Target, a nuclear transport factor 2 family protein from Hyphomicrobiales (possibly just one domain of it): MALRDIWADYESAWAQTDPNKRSDALRRTLDGTFVYVDPNIRTEGHEQLSQYIGELQKNIPGMRVITRSFAEHHGSCLVNWTLEDGQDNAVAAGVTCGECGANGLLLKASVFYGSPAS

Starting minibinder, 79 residues: SDDDDLGDYPIRIRIFVFNMKDADGNPIRMIIVFADVYDMPDSKVDELKEEIRDAVYEAAGGDDDIPIFVNINQKKKPN

Modelled complex:
């Protein structure tokens, strides 16, 4: 399975408001030791990340992560994205470096916010 | 109105209050702010971050145990 497809499935969890379906998407795409890091929080495993996404969704009804570009090599990816609310306003934008393990599951996502409005 | 208080720089602010738990069931509380600014000079962005952090701290009851993260999105002014 291509890294782009695994990443897209992982990203779908960020729009999934059903906690069970969100957890299922995270479990099928993330290694059990998965680490998520952004400027605000570091989470380990599926449960903390699922809670973080849920809290974001409470504050951003209709939240979606939109991939703007995707590049990959040797199990790493670099993803430019925007976080949009339900009215298609960009709440945040940034770049994520993702790492995939030999088992085809994601090991780490390192998130940096950026305003690319040049 | 007076424009010495950043009134000349349009700002959109969103404040998110997080209540989560760590793996041991201990509460994790934090406040995350996203602010859109438009063609704002870097020195004013730094001032804005501190002003937002201070205002949110006061609004949250002055609780030192709740970390506050302020994230700035620099954007171009619409033409």
């Amino acid at each position: 399975m291509a890294l782009r497809d695994i990443w897209a499935d992982y990203e779908s969890a960020w729009a999934q408001t059903d906690p069970n379906k969100r957890s299922d998407a995270l479990r099928r795409t993330l290694d059990g030791t998965f680490v998520y890091v952004d400027p605000n929080i570091r989470t380990e495993g599926h449960e903390q990340l699922s809670q973080y996404i849920g809290e974001l969704q409470k504050n951003i009804p209709g939240m979606r992560v939109i991939t703007r570009s995707f590049a990959e090599h040797h199990g790493s990816c670099l993803v430019n994205w925007t976080l949009e609310d339900g009215q298609d306003n960009a709440v945040a934008a940034g770049v994520t470096c993702g790492e995939c393990g030999a088992n085809g599951l994601l090991l780490k996502a390192s998130v940096f916010y950026g305003s690319p409005a040049s | 109105s007076d424009d010495d208080d950043l009134g000349d720089y349009p700002i959109r602010i969103r404040i998110f209050v997080f209540n989560m738990k760590d793996a041991d069931g201990n509460p994790i509380r934090m406040i995350i702010v996203f602010a859109d600014v438009y063609d704002m000079p870097d020195s004013k962005v730094d001032e804005l971050k501190e002003e937002i952090r201070d205002a949110v701290y006061e609004a949250a009851g002055g609780d030192d145990d709740i970390p506050i993260f302020v994230n700035i999105n620099q954007k171009k002014k619409p033409n």

The site on the target has a helical side, made up of Q48, Q51, Y52, E55, L56 and N59. Strands supply I41, V91, A92, A93 and Y113, and loops add P39, N40, I60, N89, A90 and G114. Nothing here is measured: the complexes are computed models, and each effect on binding is inferred from how the modelled interface rates. All mutations are in the binder, and each design is built on, and compared with, the best one so far, which I call the working design. At first that is the starting sequence, for which the prediction finds no convincing placement on the target.

With I32Q, predicted binding is greatly improved. Position 32 is on the binder's second strand, and with isoleucine there the complex has no reliable arrangement. With glutamine it does, and the new side chain hydrogen-bonds to the target's N40 and Y52 while resting against N40. An amide can both donate and accept hydrogen bonds, whereas isoleucine can do neither, so the likely gain is a polar anchor that fixes how the binder sits. This becomes the working design.

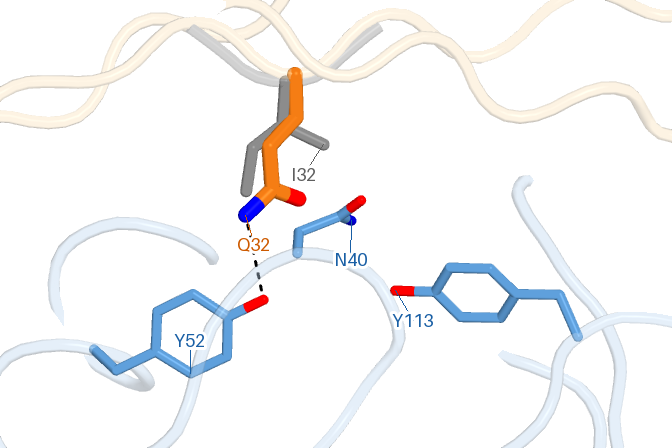
I32Q beside target N40, Y52 and Y113, with the old side chain in gray, the new one in orange and the target's residues in blue. Each close-up shows one of several predicted models, with close polar atoms joined by dashes; the text counts only contacts that most of the models share.

M30F is predicted to be severely damaging. M30, on the same face of the second strand as Q32, lies against the target's I41 and Y52, and with phenylalanine the binder no longer has a dependable position. Both residues are hydrophobic, so shape is the more probable issue: methionine is slim and can bend to fit between its neighbours, while a rigid ring cannot. The working design keeps M30.

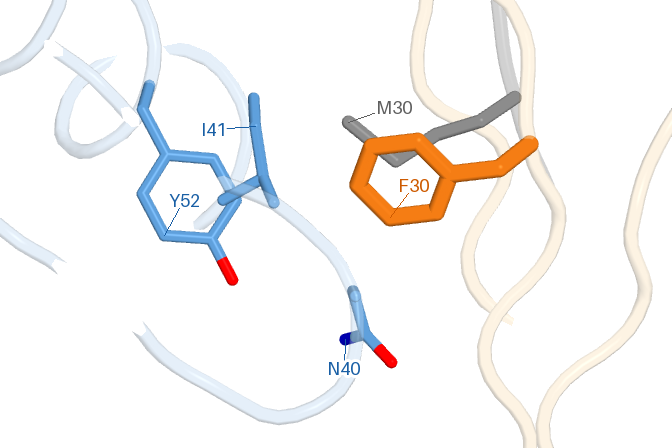
Binder mutation M30F, shown with target N40, I41 and Y52.

Q32L makes a much poorer predicted binder. Leucine is not far from glutamine in size, but it cannot form the hydrogen bonds to target N40 and Y52, and the model becomes unsure of the complex again, as it is with isoleucine. Filling the space with hydrocarbon is apparently not enough, so Q32 stays.

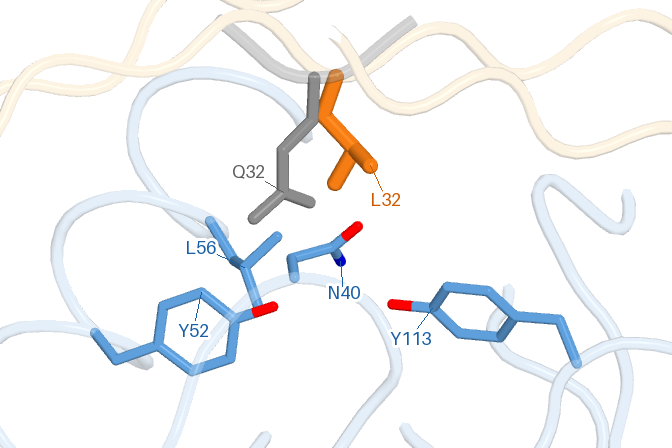
Q32L on the binder, with N40, Y52, L56 and Y113 of the target.

Predicted affinity falls with F18V, although the binder stays docked. F18 projects from the first strand onto the target helix, covering Y52, E55 and L56. Valine still touches Y52 and E55 but no longer reaches L56. There is also a knock-on change at binder M30, which loses its contact with target Y52 and picks up one with N40. The smaller side chain probably leaves this hydrophobic patch underfilled and lets the nearby packing shift. F18 is retained.

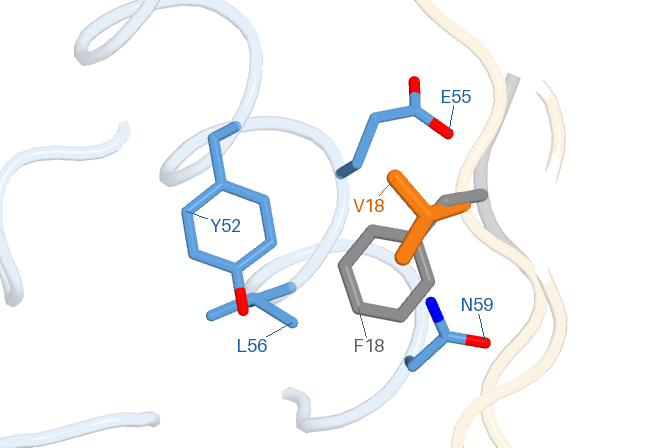
F18V next to the target's Y52, E55, L56 and N59.

F16E+K21N+M30P is predicted to be very harmful. In the working design, first-strand F16 nestles against target N59, I60 and V91, K21 makes a backbone hydrogen bond to target Q51, and M30 covers target I41 and Y52. The triple mutant has no trustworthy binding mode. Glutamate would bring a charge to a largely nonpolar spot, and proline lacks the backbone NH that strand pairing uses. Either could be costly, but the three mutations cannot be separated here, and none is kept.

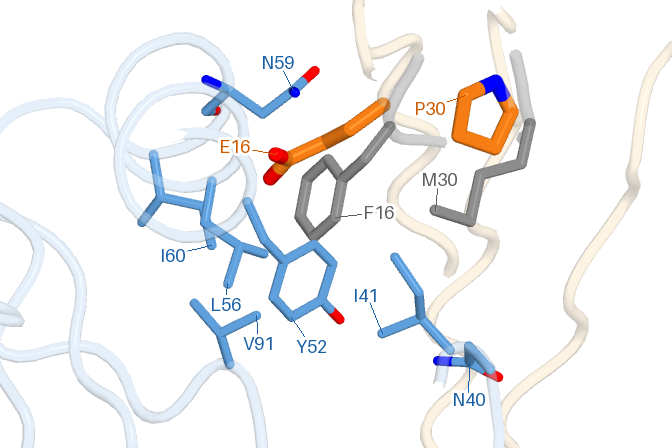
F16E and M30P, laid onto the earlier design's pose, with target N40, I41, Y52, L56, N59, I60 and V91.

For R14S+F16Y+Q32L, predicted binding is sharply reduced, and the model cannot settle on a complex. Serine removes the long first-strand side chain that leans on target V91, tyrosine adds a hydroxyl to the ring beside target N59, I60 and V91, and leucine removes the amide that bonds to target N40 and Y52. Since Q32L alone already has this effect, the design tells us little about R14S or F16Y. The working design does not change.

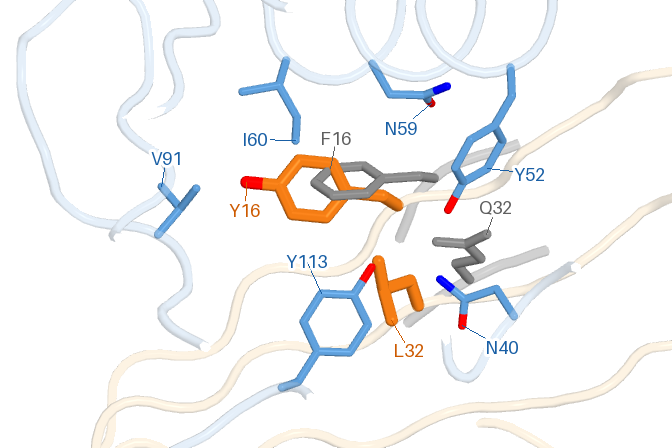
F16Y and Q32L among target residues N40, Y52, N59, I60, V91 and Y113.

N71S causes a steep fall in predicted affinity. N71 is on the binder's third strand, where it hydrogen-bonds to target N40 and sits against target Y113, and with serine the docking becomes uncertain. Serine is polar too, but it is shorter and has only a hydroxyl, so it may be unable to reach N40 while also covering Y113. N71 remains, leaving both it and Q32 bonded to the same target asparagine.

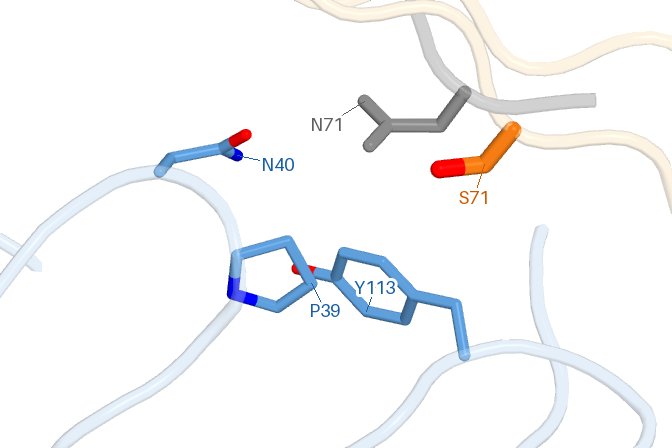
N71S on the binder, near target P39, N40 and Y113.

F69L is predicted to be highly damaging. F69, also on the third strand, rests on target N40, and swapping its flat ring for a branched aliphatic group leaves the binder without a well-defined placement. That is a big response to a fairly conservative mutation, and the modest contact with N40 does not really explain it. The mutation is discarded.

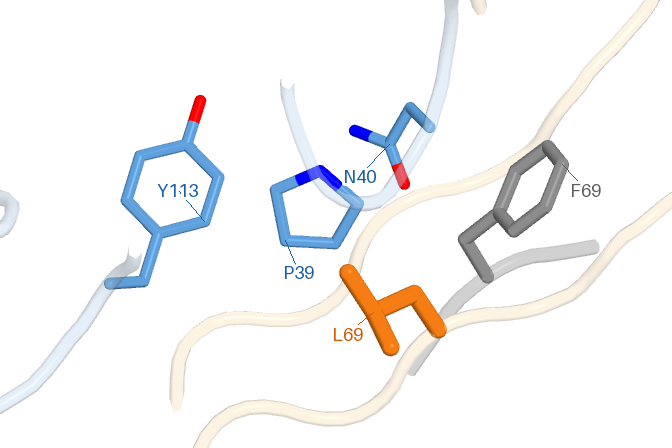
F69L with the target's P39, N40 and Y113.

N71A also gives a far poorer predicted binder, with no credible docked arrangement. A methyl group cannot make asparagine's hydrogen bond to target N40 and offers little surface to target Y113. Serine and alanine fare alike, which suggests that the position needs the reach of asparagine, its amide, or both. The working design still has N71.

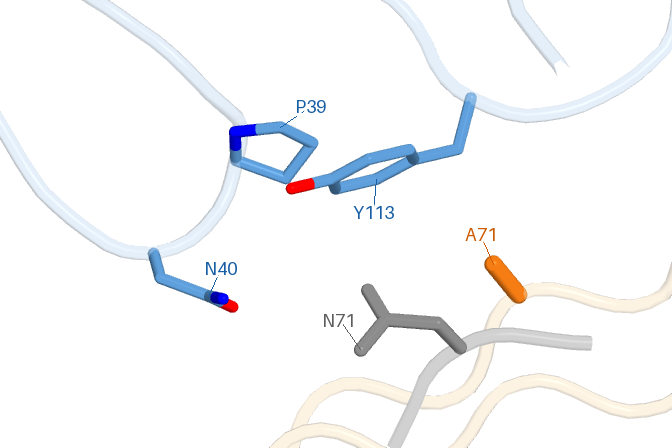
Binder mutation N71A alongside target P39, N40 and Y113.

Under Q32T, predicted binding is drastically reduced, and the binder's position is again unresolved. Threonine can hydrogen-bond, but its hydroxyl is close to the backbone, whereas glutamine carries its amide out to target N40 and Y52. Taken with isoleucine and leucine, this implies that the polar group has to be present and also at the right distance. Q32 is kept.

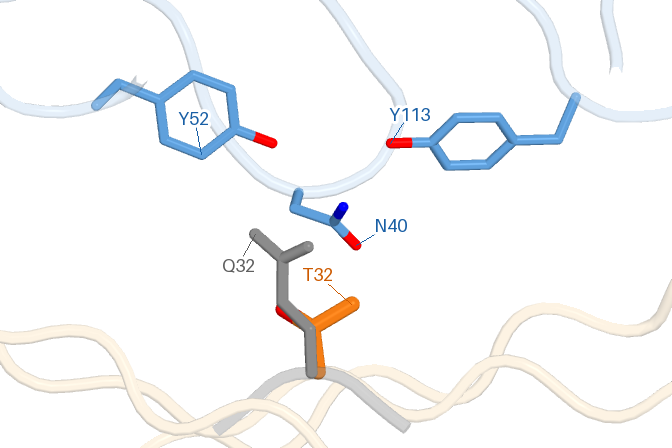
Q32T, drawn with N40, Y52 and Y113 of the target.

F18R+I28S+Q32Y is predicted to be strongly harmful and yields no reliable complex. Arginine replaces the ring that covers target Y52, E55 and L56 with a flexible, charged chain. Tyrosine puts a bulky ring where the amide meets target N40 and Y52. I28, on the second strand, has no consistent contact with the target to lose. Positions 18 and 32 are the natural suspects, given their single mutants, but this design does not isolate either, and all three mutations are dropped.

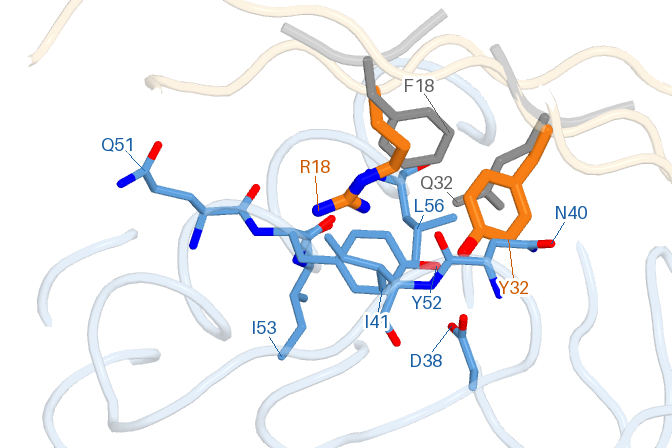
Q32Y and F18R, laid onto the earlier design's pose, with target D38, N40, I41, Q51, Y52, I53 and L56.

Predicted affinity falls a long way with K21R+D22S+N73R, and the docking can no longer be trusted. On the first strand, K21 bonds to target Q51 through its backbone, which arginine could in principle do too, and D22 only grazes target Q48. N73, on the third strand, makes no lasting contact with the target. These contacts do not account for so large a loss. The set does make the binder more positive, but whether that matters is unknown. None of it carries forward.

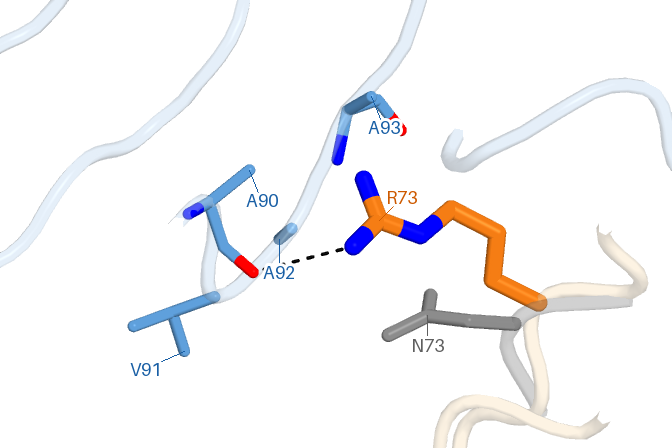
N73R near the target's A90, V91, A92 and A93.

N73F is predicted to be advantageous. Where asparagine has no steady partner, phenylalanine packs against the target's A92 and Y113. An alanine and a tyrosine ring offer a mostly nonpolar surface, and covering it probably extends the interface beyond neighbouring binder residue N71. The working design is now I32Q+N73F.

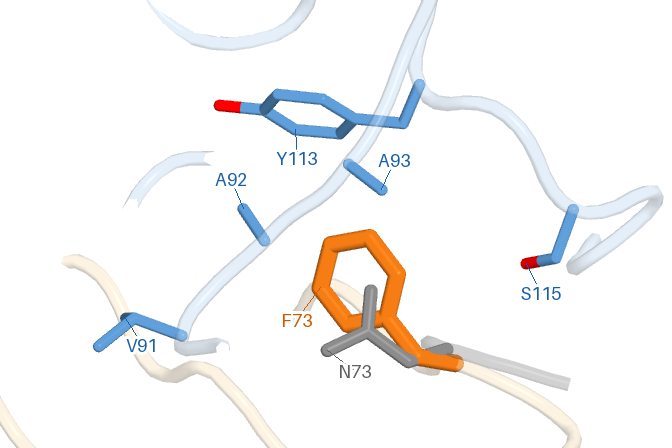
N73F with target V91, A92, A93, Y113 and S115.

F69N is predicted to be tolerated, with essentially no change in binding. Asparagine lies against target N40 just as phenylalanine does, so this position does not have to be aromatic or even hydrophobic. One possible link is that both side chains end in a flat group, unlike leucine. However, F69L is tested without F73 and F69N with it, so the added contact may simply make the complex more forgiving. With nothing gained, F69 stays.

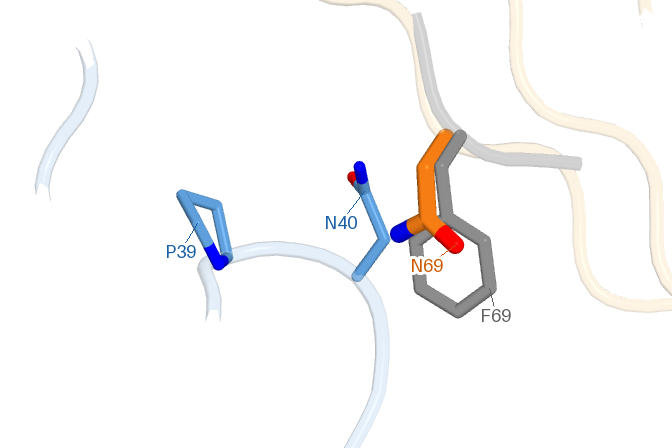
F69N beside P39 and N40 of the target.

M20L leaves predicted binding about unchanged. M20, on the first strand, touches target I41, Q48, Q51 and Y52. Leucine keeps Q51 and Y52, gives up I41 and Q48, and gains E55. The trade appears to be even, as if a medium-sized hydrophobic residue can lie against this part of the helix in more than one way. The working design keeps methionine.

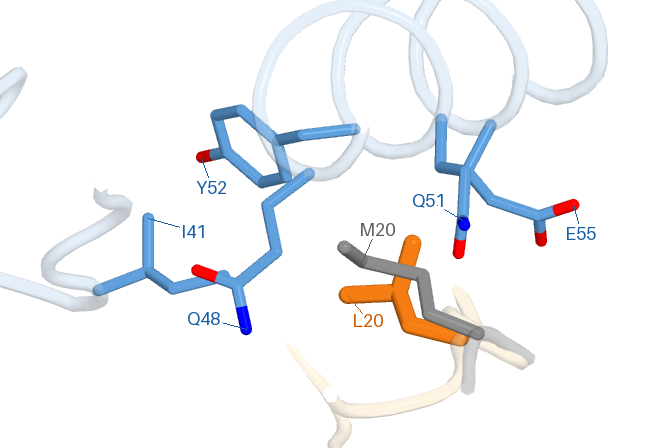
M20L among target I41, Q48, Q51, Y52 and E55.

I72W is predicted to be harmless but no help. Neither isoleucine nor tryptophan engages the target consistently. Side chains alternate between the faces of a strand, so with binder N71 and F73 pointing at the target, residue 72 presumably points away, where extra bulk adds nothing to the interface. It is not adopted.

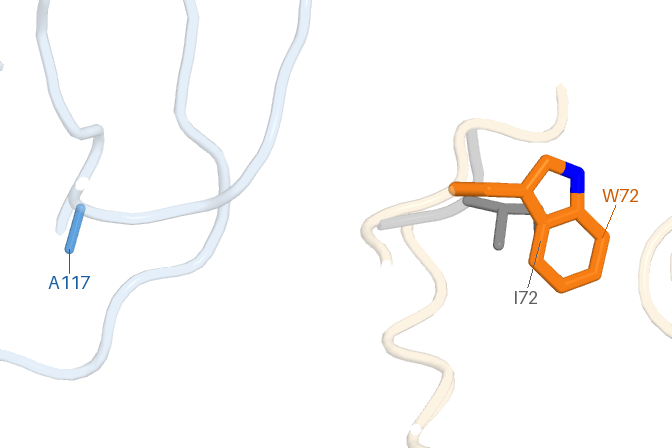
I72W on the binder, with target A117.

V17T+A55E+I72H is a better predicted binder. On the first strand, T17 keeps the backbone hydrogen bond that V17 makes to target N59. Position 55, in the binder's helix, and position 72 have no regular target contact before or after, so the contacts do not explain the gain. All three mutations make the binder more polar, and an indirect effect on its fold or surface is possible, but no single one can be credited. All three join the working design.

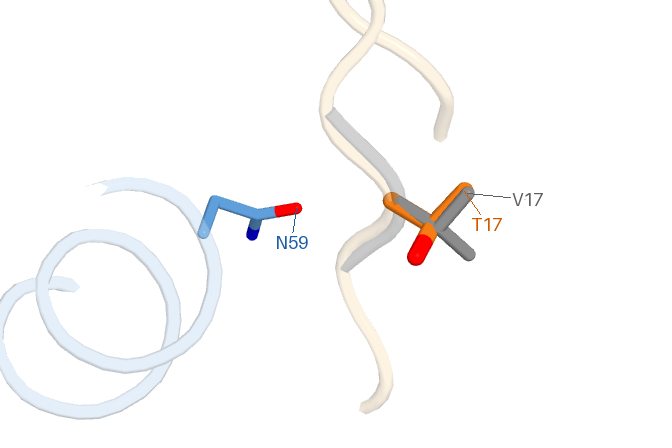
V17T next to the target's N59.

F16Q is predicted to be extremely damaging. Phenylalanine fits against target N59, I60 and V91, and with glutamine the model loses track of where the binder belongs. As a single mutation, this shows that position 16 matters in its own right, which the combinations containing F16E and F16Y cannot. A flexible amide is probably a poor substitute for a ring against isoleucine and valine, even though the same amide suits the polar partners at position 32. F16 is retained.

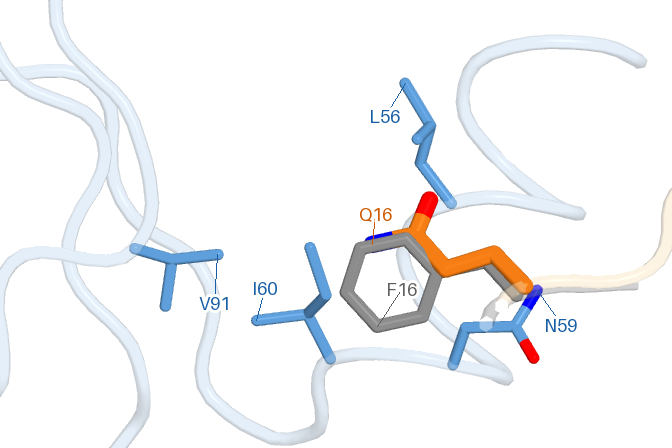
F16Q with target L56, N59, I60 and V91.

The best design overall is I32Q+N73F+V17T+A55E+I72H. It is a far better predicted binder than the starting sequence, and its interface is modelled with confidence.

Final sequence: SDDDDLGDYPIRIRIFTFNMKDADGNPIRMIQVFADVYDMPDSKVDELKEEIRDEVYEAAGGDDDIPIFVNHFQKKKPN

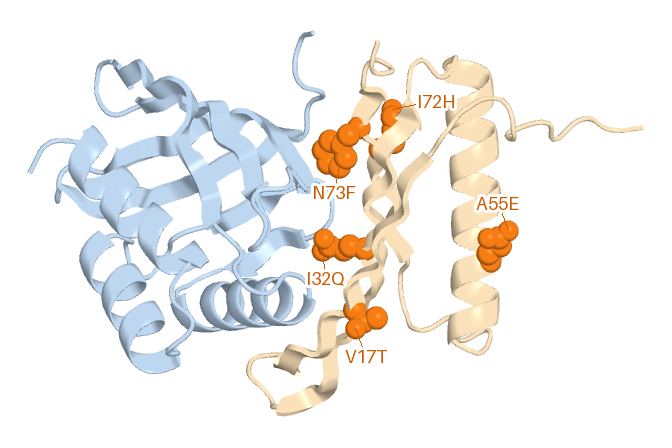
The whole final complex, with the target in pale blue, the binder in pale orange and the side chains that differ from the start as orange spheres.

For this target, the predictions favor a three-stranded binder face with a polar anchor and hydrophobic packing around it. The anchor is binder Q32, bonded to target N40 and Y52, together with binder N71, bonded to N40. Both appear to need their amides at full length. The packing comes from phenylalanines at binder positions 16 (on target N59, I60 and V91), 18 (on Y52, E55 and L56) and 73 (on A92 and Y113), plus a flexible methionine at 30 (on I41 and Y52). Binder F34 covers target V91, A92 and Y113 and binder R14 touches V91, though neither is tested on its own. The backbone of binder T17, N19 and K21 bonds to target N59, E55 and Q51 respectively, so that strand edge is probably worth preserving.

The models allow some freedom at binder position 20 (methionine or leucine), 69 (phenylalanine or asparagine) and 72, which stays off the target. They argue against short or purely hydrocarbon side chains at 32, small ones at 71 or 18, a rigid ring at 30, glutamine at 16 and, less clearly, leucine at 69.